The target is a lysozyme from Enterobacterales, or possibly one domain of it, with the sequence: MKMSARGITGLEEFEGVELEAYPDPASPLGRACTAARLKMCQYRKLANWKNLNGSPWTIGAGWTGPVDGAAIVPGMVITRARADALLATELKKYEEGVTALVKVPLTQGQFDALVSFSWNLGLQNLKTSRLLRYLNAGAYGAAAGQFMLWVKAGGVVMDGLKTRRRIEQSWFIEE

Its binding site is a mostly helical surface that includes a short loop and displays both arginines and uncharged residues. Binding effects in this account, like the structures behind them, are predicted by computation and have not been measured.

The starting design is an 80-residue minibinder: SSNHRPLNEREYRRYVRDYRALLRVLAELQAELEEALNSPDAGSPAGRARIQDLREFIAVTRQYIEASYERIMEYRARHQ

Folding the sequences together gives this model.
């Protein structure tokens, strides 16, 4: 199965899409942006930004691989169509991972929900989850109920994750 | 919220299938817990963590079973 157009649009809304290259938030440059209360795209506002490592430079919906054979560098710009193509390339890993892990029939909405969940939380978290245990037993209702348990980052409940999990759950319970 | 609209027949049949699947999961988890309790490493930090995780998983599974049972019985009461 492949993620639907609705699923892709939702994933782009959750992750954000940046058409100009930005520094990795965990890099020295990214941490300097955070300390200065700047968005990653505002890294040029730091006077010393060229002296700080920003790797891996990121573009589109979190893409860090090559773009047309070239490494991502500061100042690189892509089109929205190119960002969507890069997203589709990265999505293949998660689509294949979900297909390999799930042993029961899925609707398109269920597949979209699991791909989006796995993109955010990782395929290993899906693999070891109670969600997958219920799903592979055929307990689809219990599996749906598990989405709202995955709302923390760094031990803290995040409203953005609650919203995302509810949307993914709504896709999962569609007919 | 527990204040939900009545099930139609298709939804009811889905709840019955889910209920049966949850009973199988519960039986599997109970067997895994028995095995973990009887393991040579049951007293170790890793063994204790696994036993606690299985007990919590069983508790959650029982909650889903009870909720599904209530929905099934509500439907049956309306259609007796």
């Amino acid at each position: 199965m492949k993620m639907s157009a609705r699923g892709i649009t939702g994933l782009e809304e959750f992750e954000g899409v940046e058409l100009e290259a930005y520094p990795d938030p965990a890099s020295p440059l990214g941490r300097a942006c955070t300390a200065a209360r700047l968005k990653m795209c505002q890294y040029r506002k730091l006077a010393n930004w060229k002296n700080l490592n920003g790797s891996p430079w990121t573009i589109g919906a979190g893409w860090t691989g090559p773009v047309d054979g070239a490494a991502i560098v500061p100042g690189m710009v892509i089109t929205r169509a190119r960002a969507d193509a890069l997203l589709a390339t990265e999505l293949k890993k998660y689509e294949e991972g979900v297909t390999a892990l799930v042993k029961v029939p899925l609707t398109q909405g269920q597949f979209d929900a699991l791909v989006s969940f796995s993109w955010n939380l990782g395929l290993q978290n899906l693999k070891t989850s109670r969600l997958l245990r219920y799903l592979n037993a055929g307990a689809y209702g219990a599996a749906a109920g598990q989405f709202m348990l995955w709302v923390k980052a760094g031990g803290v409940v995040m409203d953005g994750l609650k919203t995302r999990r509810r949307i993914e759950q709504s896709w999962f319970i569609e007919e | 919220s527990s204040n939900h609209r009545p099930l139609n027949e298709r939804e009811y049949r889905r709840y019955v299938r889910d209920y049966r699947a949850l009973l199988r999961v519960l039986a599997e988890l109970q067997a895994e817990l028995e095995e973990a309790l009887n393991s040579p490493d049951a007293g170790s930090p890793a063994g204790r963590a696994r036993i606690q995780d299985l007990r919590e998983f069983i508790a959650v599974t029982r909650q889903y079973i009870e909720a599904s049972y209530e929905r099934i019985m509500e439907y049956r009461a309306r259609h007796q």

Two binder helices face the site. The first crosses the target loop at G138 and A139, the second runs past target R130, A142 and Q146, and both meet target R133 and Y134. Each variant is compared with the parent sequence, meaning the most favorable design up to that point.

The first variant, E32D, shortens a glutamate in the binder's first helix that forms a salt bridge with target R133. Computed binding goes down. The aspartate still makes the bridge, so its shorter reach may hold the charges in a less favorable geometry.

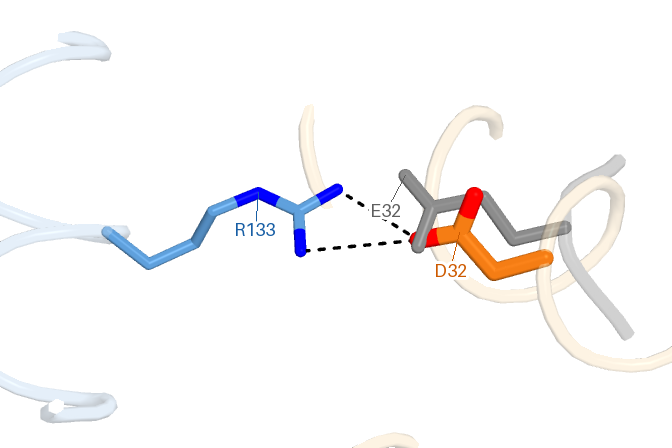
E32D beside target R133, with the old side chain in gray, the new one in orange and the target in blue. These views use one predicted model apiece and draw its polar contacts as dashes; only those that persist from model to model count as bonds in the text.

In the second helix, F57Y adds a hydroxyl to a ring that rests against target R130, R133 and Y134. Predicted affinity decreases. Tyrosine keeps the same partners, which suggests that a polar tip is unwelcome in a space lined by arginine stems and an aromatic ring.

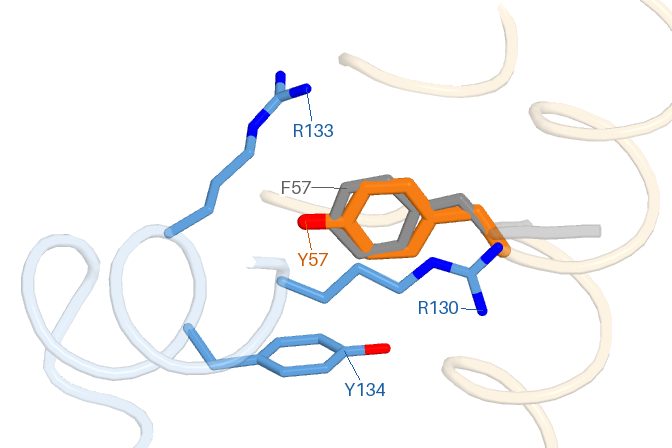
F57Y among target R130, R133 and Y134.

F57E replaces that same ring with a carboxylate. The mutation is predicted to weaken binding greatly, and the binder can no longer be placed reliably on the target. Although the neighboring arginines might seem to invite an acid, charge apparently cannot substitute for the broad nonpolar face of phenylalanine.

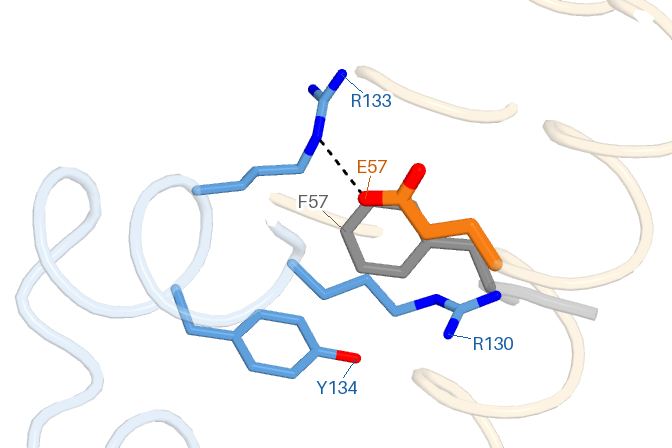
F57E shown with target R130, R133 and Y134.

Binder D18, in the first helix, touches target A139 and hydrogen bonds to the backbone of G141. The D18I variant underperforms in silico by a wide margin, and its position on the target is uncertain. Isoleucine's side chain cannot hydrogen bond, so it probably leaves a polar stretch of target backbone without a partner.

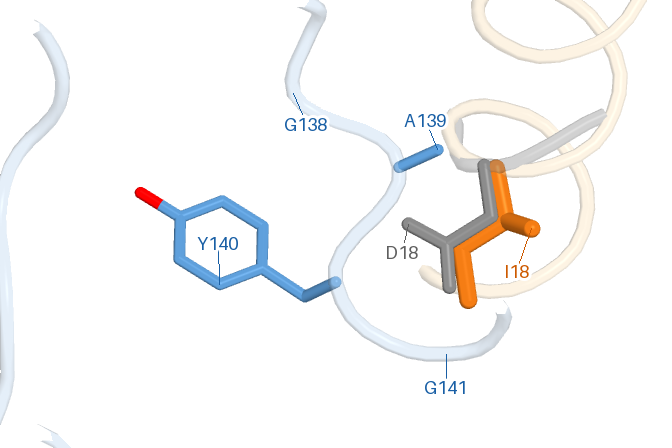
D18I, laid onto the parent's pose, beside target G138, A139, Y140 and G141.

A21V enlarges a first-helix alanine that lies against target G138 and A139. This is predicted to impair binding. Valine reaches target A137 as well, but binder D18 loses its contact with A139. The branched side chain likely props the helix away from a closely fitting loop.

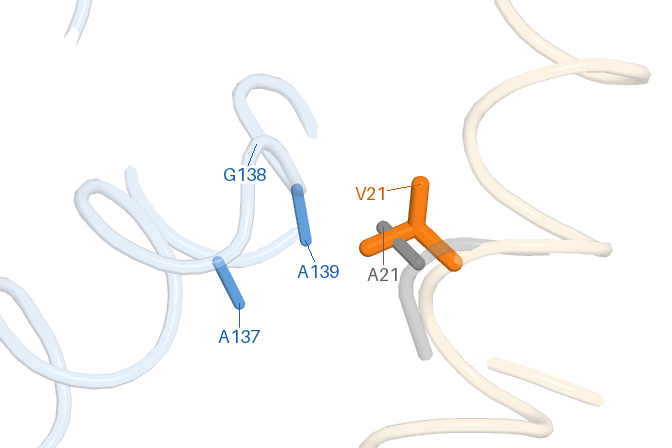
A21V against target A137, G138 and A139.

E28A removes the first helix's other salt bridge to target R133. Computed binding stays about the same. Alanine only grazes the arginine, so this bridge appears dispensable, perhaps because binder E32 still pairs with R133.

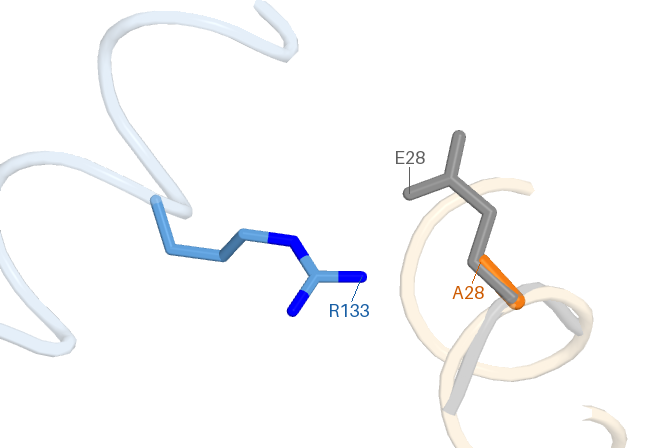
E28A near target R133.

D18E lengthens the aspartate that meets target A139 and the backbone of G141. Predicted affinity increases, and this variant becomes the parent sequence. Glutamate lies against A139 and G141 and hydrogen bonds to the backbone of Y140, G141 and A142. The extra methylene probably brings the carboxylate within reach of the amide groups exposed where a target helix begins, an interaction unavailable to isoleucine.

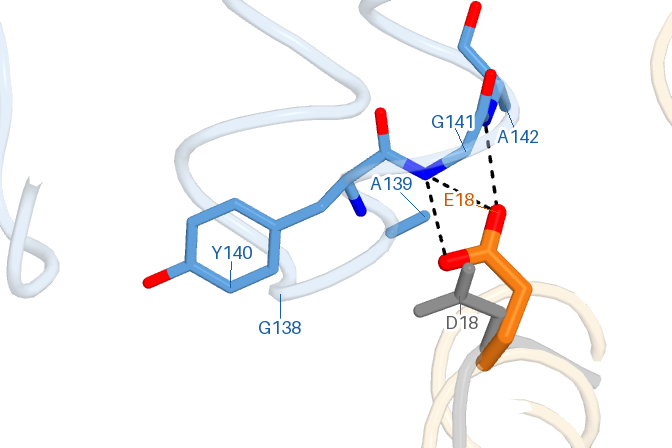
D18E alongside target G138, A139, Y140, G141 and A142.

On this background, F57Q puts a neutral amide in place of the ring that contacts target R130, R133 and Y134. Computed binding goes down sharply. Glutamine retains only R130, while binder V25 and L29 come into contact with R133. Because an uncharged replacement also fares badly, loss of the ring seems a better explanation than charge.

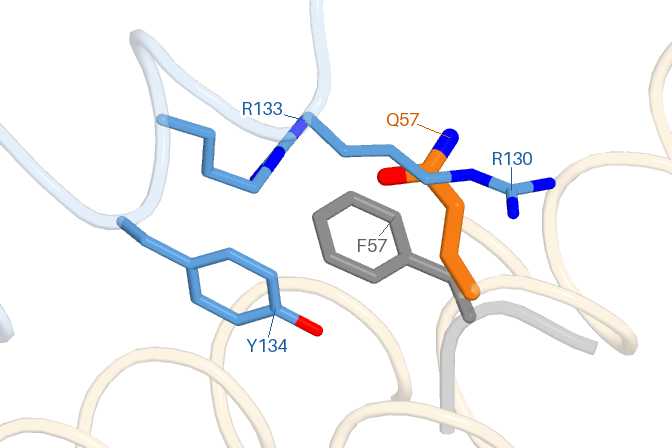
F57Q with target R130, R133 and Y134.

R13E reverses the charge of a first-helix residue that has no persistent contact with the target. The variant outperforms the parent in silico, so E13 joins E18 in the parent sequence. The glutamate makes no lasting contact either, leaving the gain unexplained by the interface, although a more negative binder may suit an arginine-bearing site.

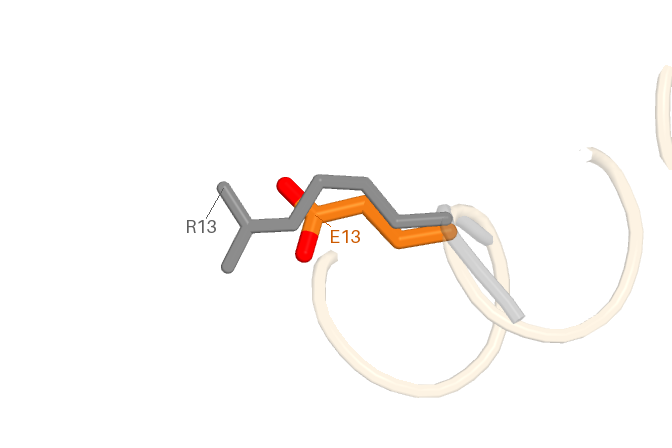
R13E, with no target residue close enough to be drawn.

F57Q is next made in this updated parent, where the phenylalanine still lies against target R130, R133 and Y134. It is again predicted to weaken binding severely. Glutamine reaches only R130, and binder T61 loses a backbone hydrogen bond to target Y134. Binder L29 gains contact with R133 and binder Y64 bonds to the backbone of target A142, but these adjustments apparently cannot replace the ring.

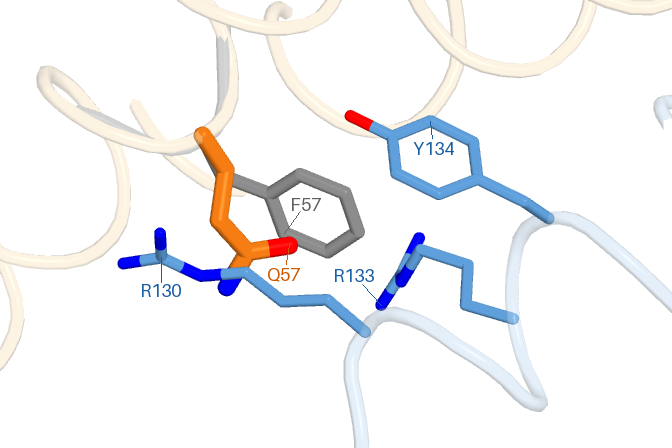
F57Q in the updated parent, with target R130, R133 and Y134.

E28I exchanges the glutamate bridged to target R133 for a branched hydrocarbon. Predicted affinity decreases. Isoleucine hardly meets the arginine, but the same was true of the tolerated alanine. The cost therefore probably comes from isoleucine's shape or nonpolar bulk in a polar setting, more than from the missing bridge.

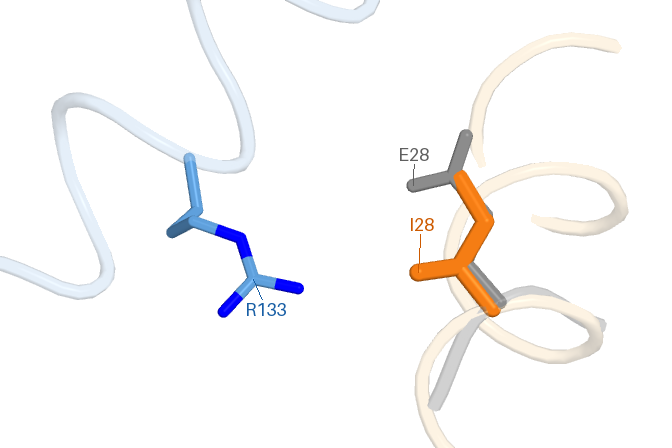
E28I near target R133.

E56, in the binder's second helix, lies along target R130 and forms a salt bridge with it. Replacing it in E56W is predicted to impair binding. Tryptophan can stack against arginine, but here it only brushes R130, so the variant seems to give up a charge pair for little in return.

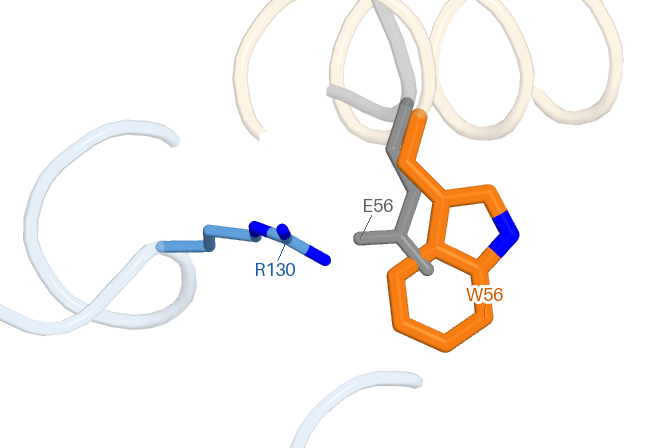
E56W beside target R130.

Further along that helix, Y64S trims a tyrosine that contacts target Y134 and A142 and hydrogen bonds to Q146. Computed binding is essentially unchanged. Serine keeps only a marginal contact with A142, suggesting that the tyrosine contributes less than its extensive contacts imply.

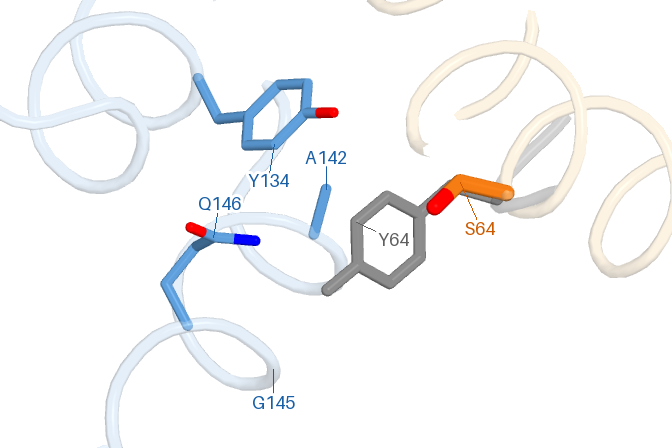
Y64S with target Y134, A142, G145 and Q146.

L22V shortens a first-helix leucine that rests on target Y134 and A139. The variant performs about as well as the parent in silico. Valine only skims A139 and A142, and its neighbors adjust. Binder E18 trades packing against target G141 for Y140 and loses its bond to the A142 backbone, while binder A21 leaves G138. Binder Y64 gains contact with G141 and a bond to the A142 backbone, so losses and gains may roughly cancel.

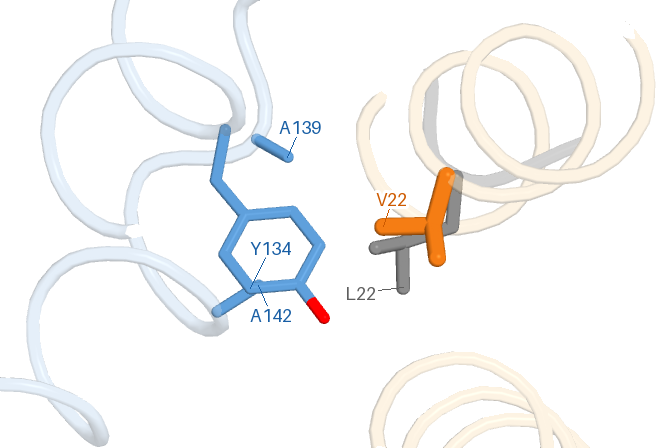
L22V among target Y134, A139 and A142.

R14E reverses a first-helix charge that pairs with E175, the target's last residue. Predicted affinity shows no clear change. The glutamate has no lasting target partner, so the original bridge to a probably mobile chain end may be worth little.

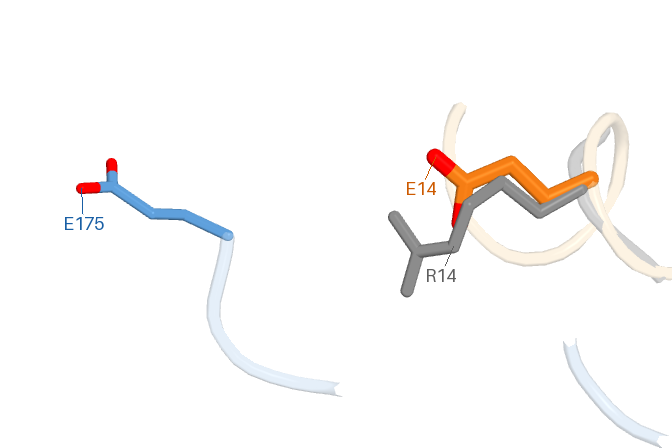
R14E near target E175.

E32K puts a positive charge in place of the glutamate paired with target R133. Computed binding goes down steeply. The binder adopts a different pose, in which the lysine has no stable contact with the target. Repulsion from R133 is the likely cause, and together with the aspartate result this points to a preference for both negative charge and reach.

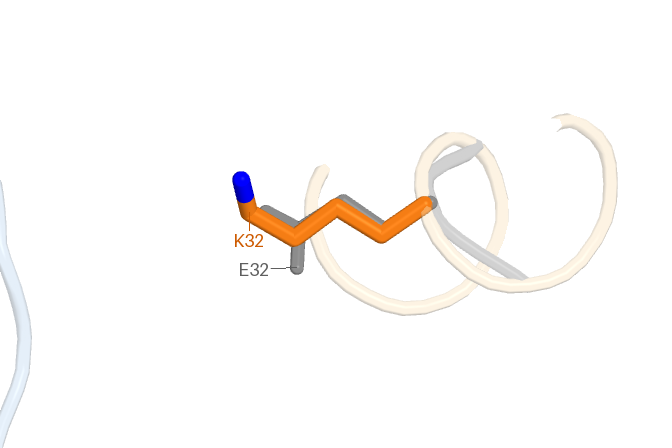
E32K, with the old binder laid onto the new pose and no target residue close enough to be drawn.

The best design overall carries R13E and D18E, is predicted to bind more strongly than the starting design, and has a confidently modelled interface: SSNHRPLNEREYERYVREYRALLRVLAELQAELEEALNSPDAGSPAGRARIQDLREFIAVTRQYIEASYERIMEYRARHQ

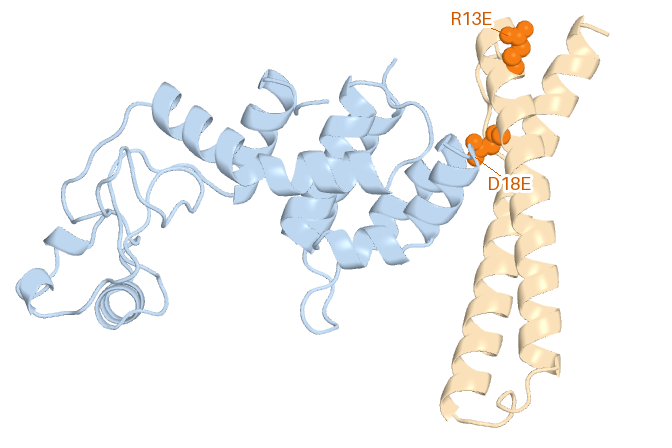
The final complex, with the target in pale blue, the binder in pale orange and the side chains that differ from the start as orange spheres.

For this target, the predictions favor phenylalanine at binder position 57, set against target R130, R133 and Y134, and glutamate at position 18, long enough to reach the target backbone from Y140 to A142. They also favor glutamates at positions 32 and 56 to pair with target R133 and R130, a small alanine at position 21 against the target loop, and glutamate over arginine at position 13, outside the contact surface. Positions 14, 22, 28 and 64 are more forgiving, each accepting a mutation with little predicted effect, although position 28 disfavors isoleucine. The changes to avoid most are a polar, nonaromatic side chain at 57, a hydrophobic one at 18 and a positive charge at 32.